Client: The site on this Pseudomonas immunity protein mixes greasy helical surface with acidic and basic side chains. How does an antibody Fv cover the one while accommodating the others? Here are the sequences.

Target: MSIVEQIVKNESVEDVLTLFALNKGLPSLDMMFSRYRREVIISGEFLRVYRRLFDEGVLAPGDNIIAAKGPNWKEPKFLSDKRYAV

Starting binder: VH: QVQLVQSGSELKKPGASVKVSCKASGYKFKYKGIHWVRQAPGQGLEWMGWIRTATGKPTYADDFKGRFVFSLDTSVSTAYLQISSLKAEDTAVYYCARQRGFTFGFDYWGQGTLVTVSS VL: DIVMTQSPLSLPVTPGEPASISCKSSQSLSYSRYYNYFLAWYLQKPGQSPQLLIYWGSNRDSGVPDRFSGSGSGTDFTLKISRVEAEDVGVYYCKQSLNYKAFGQGTKLEIK

Consultant: It needs nonpolar packing with well-placed polar partners. The structures are computed, and every effect comes from comparing modelled interfaces, not from measurement. Numbering runs sequentially along each chain. HC and LC mark the binder's heavy and light chains, and residues without either label are the target's.

Client: Does LC Y31→F reduce the binder's hold on the target?

Consultant: No, the predicted hold is about the same. Either ring in this CDR-L1 position rests on P27, so the hydroxyl seems to add little here. The starting design remains the running best.

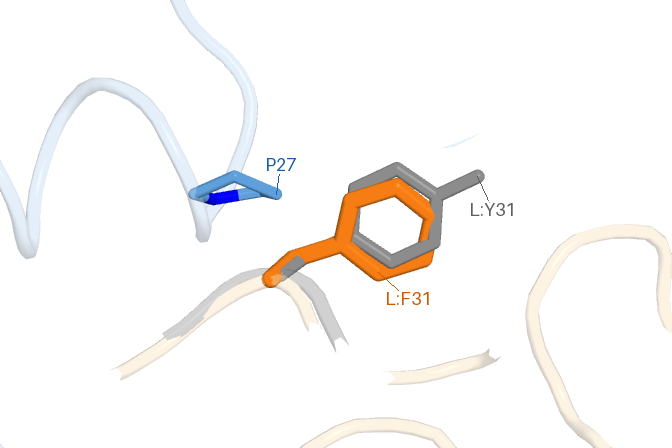
LC Y31→F beside P27, with the old side chain gray, the new one orange and target residues blue. Each close-up shows one of several predicted models, with close polar atoms joined by dashes; the text follows the consensus of the predictions, so the two can differ.

Client: Is binding preserved, improved or reduced following HC G101→Y?

Consultant: Reduced, in the prediction. This CDR-H3 glycine only grazes F54 and P61, and with tyrosine there is no reliable pose to interpret. The ring may not fit. Glycine stays.

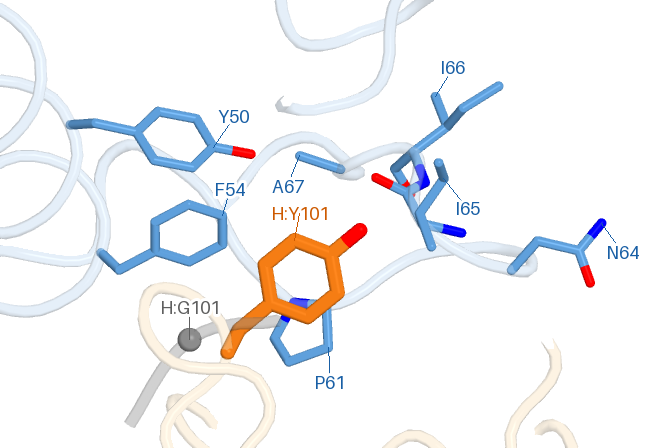
HC G101→Y with target Y50, F54, P61 and N64 through A67.

Client: Is complex formation favoured or disfavoured by HC K32→Y?

Consultant: Strongly favoured, as computed. The CDR-H1 lysine forms a salt bridge with D55 and a hydrogen bond to the F54 backbone. Tyrosine replaces both with a hydrogen bond to D55. A stiffer, neutral side chain may suit this edge better, though the contacts alone don't explain so large a gain. This variant becomes the running best.

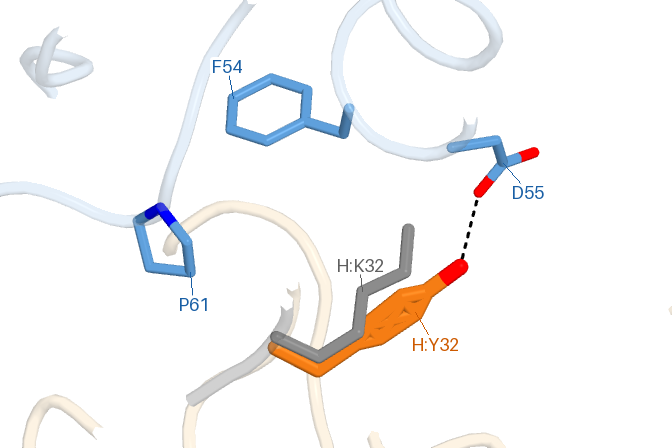
HC K32→Y with target F54, D55 and P61.

Client: With that tyrosine in place, what is the impact of LC Y31→F on binding strength?

Consultant: Predicted strength decreases. Both rings still lie against P27, so the contacts offer no explanation. A mutation that is neutral in one background can cost something in another, and LC Y31 stays.

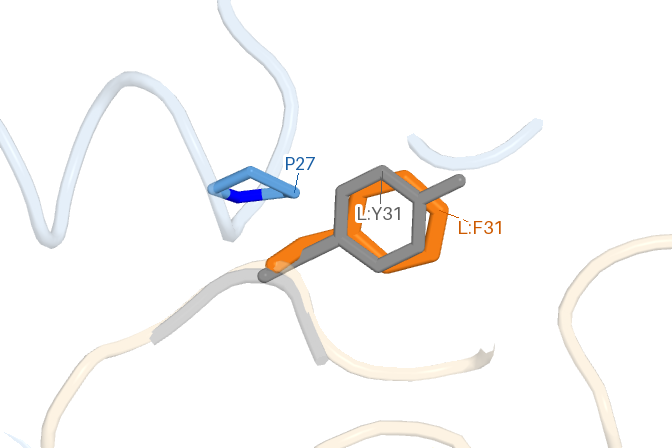
LC Y31→F next to target P27.

Client: Is binding enhanced by the HC G33→S variant?

Consultant: No, modelled binding is essentially unaltered. In CDR-H1, serine packs against P61, which glycine only brushes, while HC W50 moves its contact from P61 to D63. The exchanges seem to cancel, and the running best stands.

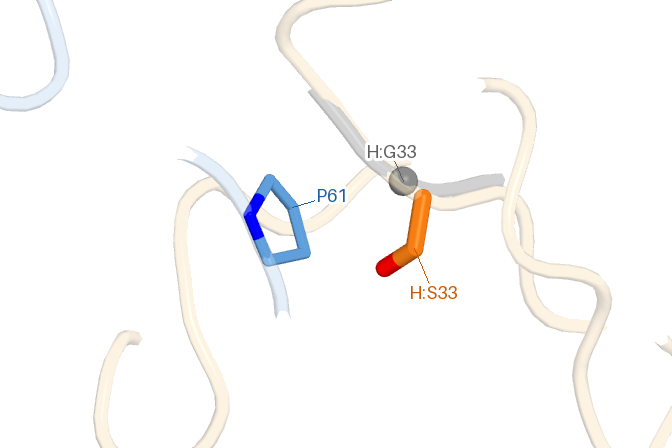
HC G33→S beside target P61.

Client: Does HC G101→A weaken the hold?

Consultant: Yes, the predicted hold drops sharply. Alanine packs on F54 and P61, where glycine makes only glancing contact. But HC R100 leaves R51 and F54, and HC Y32 loses its bond to D55. Even a methyl group appears to rearrange the loop, so glycine is retained.

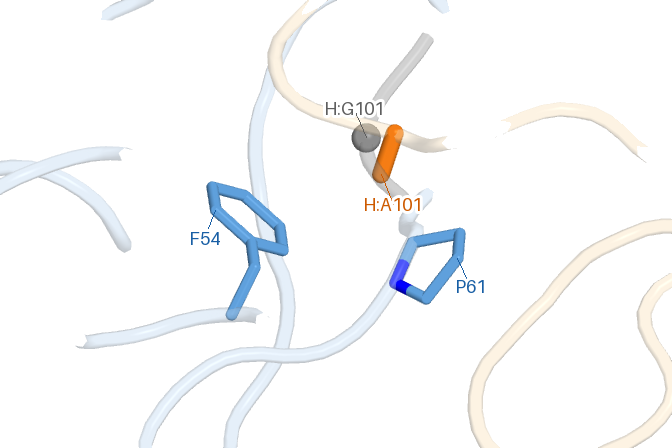
HC G101→A with target F54 and P61.

Client: Does HC Y32→G preserve, improve or reduce binding?

Consultant: It greatly reduces predicted binding. The hydrogen bond to D55 goes, and glycine scarcely reaches P61. Since lysine also does much worse here, I infer that tyrosine's ring and hydroxyl make a useful contribution. It stays.

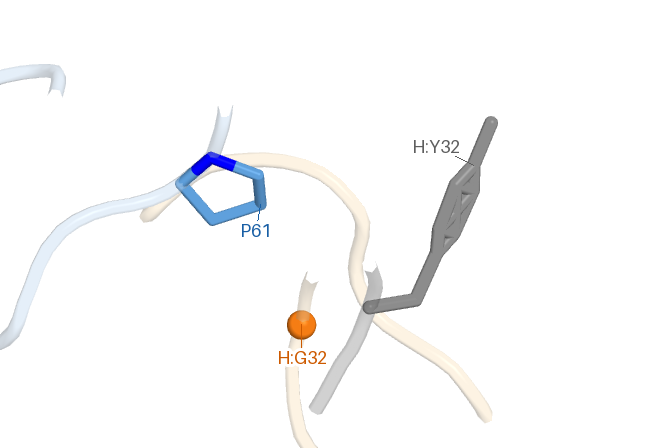
HC Y32→G near target P61, with the old binder laid onto the new pose.

Client: Does HC Y31→P favour or disfavour the complex?

Consultant: The computed complex is disfavoured. This CDR-H1 tyrosine lies across E56, G57 and P71 and hydrogen-bonds to N72. Proline packs only on A60 and P71, and neighbouring HC Y32 lets go of D55. Proline's shorter reach and constrained backbone could both contribute. The running best is unchanged.

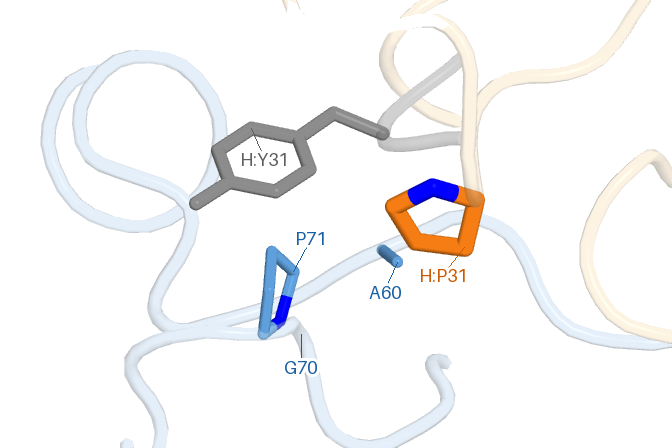
HC Y31→P with target A60, G70 and P71, the old binder overlaid on the new pose.

Client: What does HC K57→R do to binding strength?

Consultant: Strength is expected to decrease. In CDR-H2, arginine makes a salt bridge with D63, which lysine barely meets in this model. However, HC F102 loses N64, and LC Y55 and LC N59 lose L47. The new charge pair apparently fails to repay the lost packing, so lysine stays.

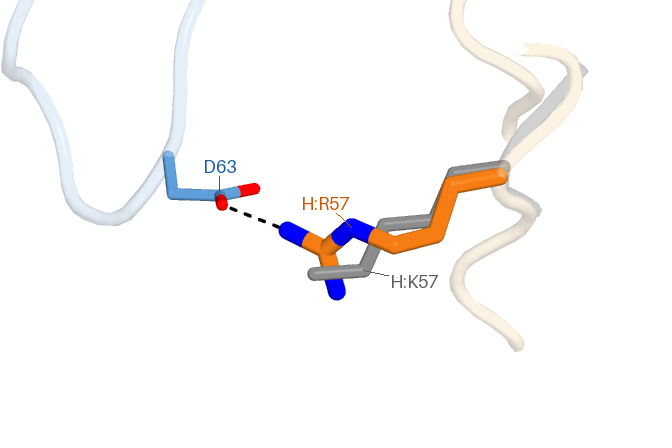
HC K57→R beside target D63.

Client: Does HC Q99→E enhance binding?

Consultant: Yes, predicted binding is enhanced. This CDR-H3 glutamine only skims P61, and glutamate has no stable target contact. LC Y35 gains packing on L47 but loses its hydrogen bond to the I41 backbone, while HC F104 and LC Y55 lose L47. Those changes don't explain the gain, which may be indirect, through loop shape or charge. The variant is the new running best, carrying HC Y32 and HC E99.

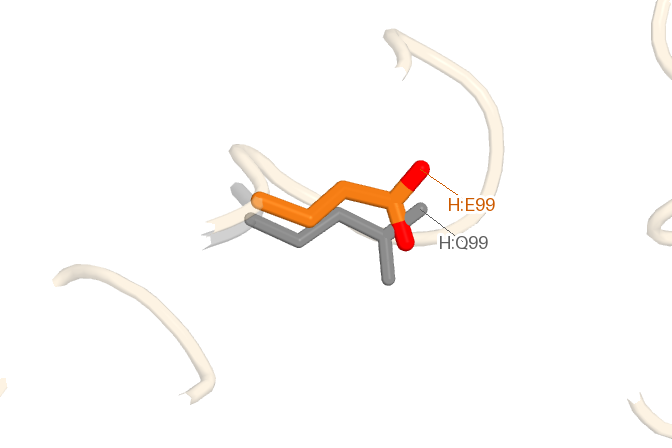
HC Q99→E, with no target residue close enough to draw.

Client: Does LC S97→I loosen the binder's hold?

Consultant: Yes, the modelled hold is much weaker. Serine and isoleucine in this CDR-L3 position both barely reach I65, so the added grease buys no packing. Meanwhile HC R100 and HC F104 lose F54. The branched side chain may disturb neighbouring loops, and serine is kept.

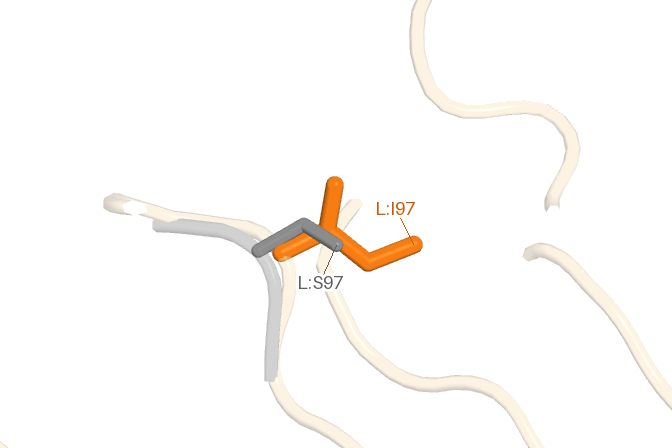
LC S97→I, with no target residue near enough to show.

Client: Is binding preserved, improved or reduced after LC Y35→E?

Consultant: Greatly reduced, by prediction. This CDR-L1 tyrosine covers I41 and L47, whereas glutamate finds no lasting contact. LC S32 also loses its hydrogen bond to D30. A carboxylate is probably a poor substitute for a ring against these aliphatic side chains. Tyrosine remains.

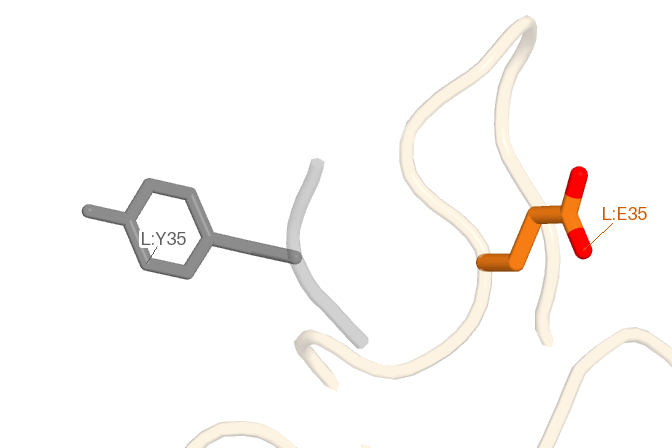
LC Y35→E, with the old binder laid onto the new pose and no target residue close enough to draw.

Client: Is the complex favoured or disfavoured by HC G101→P?

Consultant: Heavily disfavoured in the model. Proline turns glycine's light touch on F54 and P61 into packing, but HC R100 loses F54 and D55, and HC Y32 loses its D55 bond. As with alanine, local contact seems to come at the neighbours' expense. Glycine stays.

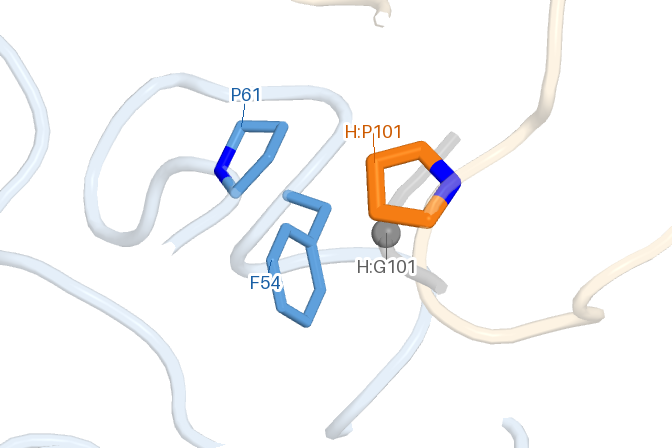
HC G101→P with target F54 and P61.

Client: How does HC R100→S affect binding strength?

Consultant: Predicted strength is about the same. This CDR-H3 arginine packs on R51, F54 and D55 and forms a salt bridge with D55, but it sits near R51's like charge. Serine only brushes P61, while HC F102 picks up Y50 and R51. Less repulsion and new packing may offset the losses. The running best keeps arginine.

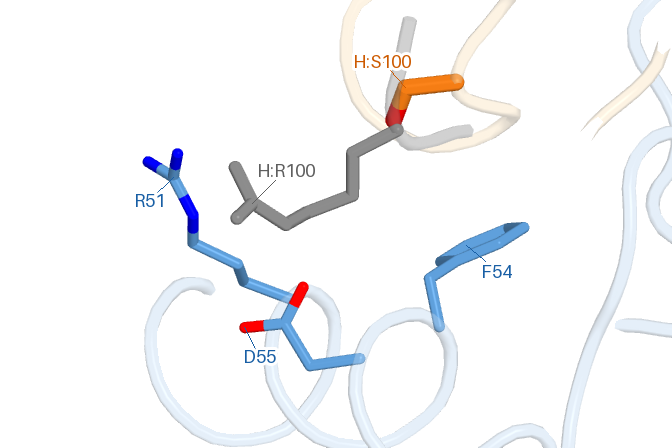
HC R100→S with target R51, F54 and D55.

Client: Is binding enhanced by HC R100→N?

Consultant: No, computed binding is essentially unaltered. Asparagine keeps none of arginine's contacts, the pose shifts, and HC F102 gains L47, Y50 and R51. Both replacements also lose the bond from HC Y32 to D55 without a net cost, so that bond alone is unlikely to explain the tyrosine's value. Nothing is carried forward.

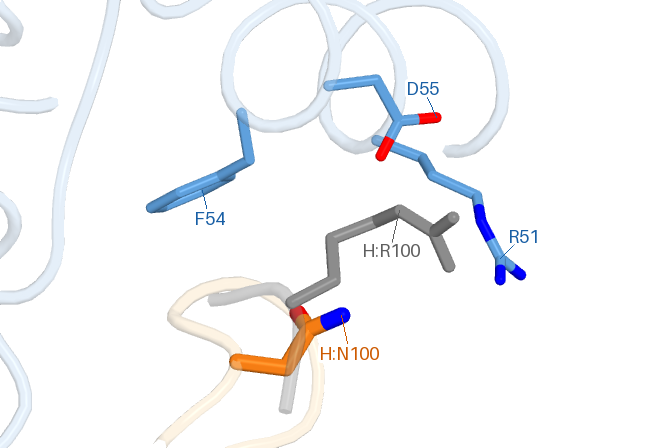
HC R100→N with target R51, F54 and D55.

Client: Does HC G101→L reduce the hold?

Consultant: Yes, the predicted hold is far weaker. Where glycine sits lightly against F54 and P61, leucine yields no dependable pose. That fits a shortage of room or a need for glycine's backbone freedom. The running best stands.

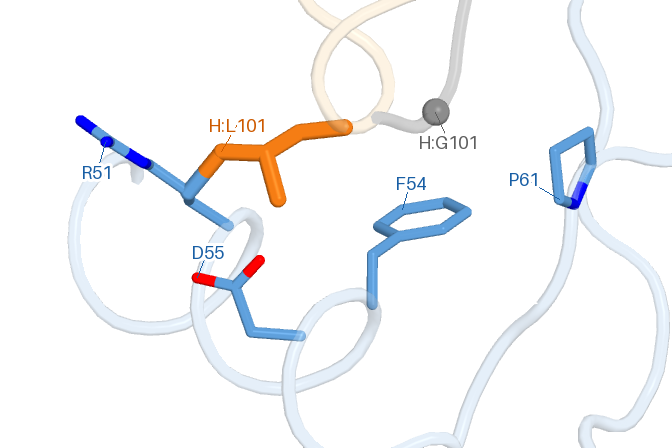
HC G101→L with target R51, F54, D55 and P61.

Client: Does LC Y34→W leave binding preserved, improved or reduced?

Consultant: Preserved, according to the prediction. Both rings in this CDR-L1 position pack on R38, I41 and I42. The patch seems to accept either aromatic without rewarding the larger one, so tyrosine stays.

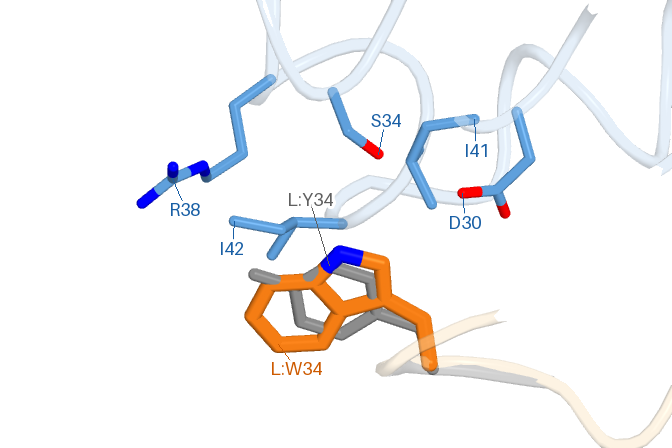
LC Y34→W with target D30, S34, R38, I41 and I42.

Client: Is complex formation favoured or disfavoured by HC G101→F?

Consultant: Strongly disfavoured, as modelled. Phenylalanine goes well beyond glycine's slight contacts, packing on F54, P61, G62, I65, I66 and A67. But HC F102 already covers that surface in the running best, so the new ring probably competes with it. HC R100 also loses R51 and F54, and HC Y31 loses its bond to N72. Glycine is retained.

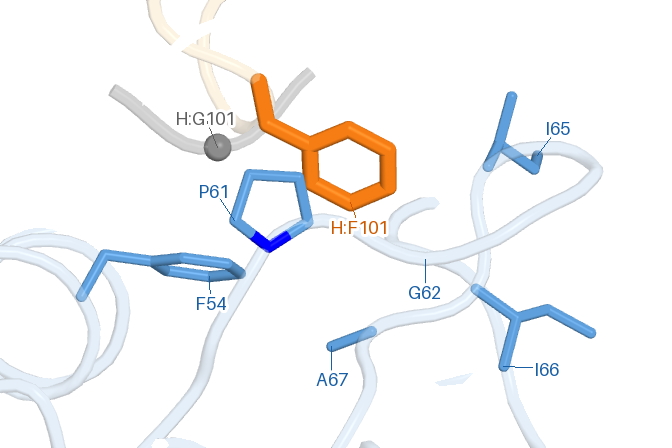
HC G101→F with target F54, P61, G62, I65, I66 and A67.

Client: Which design comes out best overall?

Consultant: The one combining HC K32→Y and HC Q99→E. It is predicted to bind far better than the start, with a confidently modelled interface.

Final binder: VH: QVQLVQSGSELKKPGASVKVSCKASGYKFKYYGIHWVRQAPGQGLEWMGWIRTATGKPTYADDFKGRFVFSLDTSVSTAYLQISSLKAEDTAVYYCARERGFTFGFDYWGQGTLVTVSS VL: DIVMTQSPLSLPVTPGEPASISCKSSQSLSYSRYYNYFLAWYLQKPGQSPQLLIYWGSNRDSGVPDRFSGSGSGTDFTLKISRVEAEDVGVYYCKQSLNYKAFGQGTKLEIK

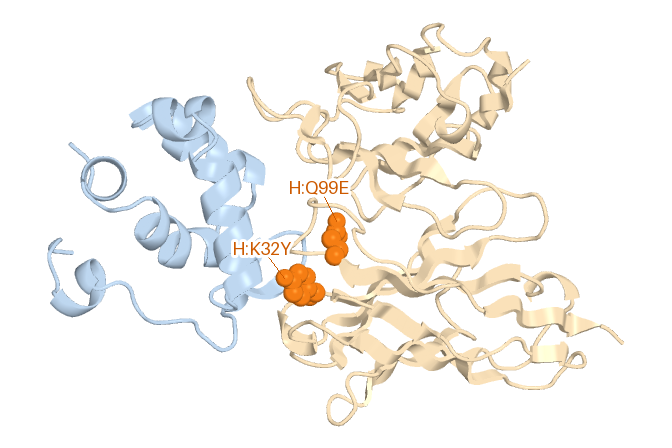
The whole final complex, with the target pale blue, the binder pale orange and side chains that differ from the start as orange spheres.

Client: So what does this target want from a binder?

Consultant: The predictions favour broad aromatic coverage with polar partners around it. HC F102 covers the surface from P61 to A67, HC F104 lies on Y50, R51 and F54, and LC Y37 and LC W56 meet L26 and F46. HC R52 and HC K57 pair with D63, while LC S32 and LC Y37 hydrogen-bond to D30. Apart from HC K57, those roles rest on modelled contacts alone.

The variants support tyrosine at HC 32 beside D55, at HC 31 by P71 and N72, at LC 35 over I41 and L47, and less firmly at LC 31 on P27. They favour glutamate at HC 99, lysine at HC 57 and serine at LC 97. LC 34 accepts either tyrosine or tryptophan, HC 33 tolerates serine, and HC 100 tolerates smaller polar residues.

Above all, the predictions favour glycine at HC 101, where every replacement tried does worse. They argue against an acid facing I41 and L47, proline at HC 31, branched bulk at LC 97, and adding a contact at the expense of those around it.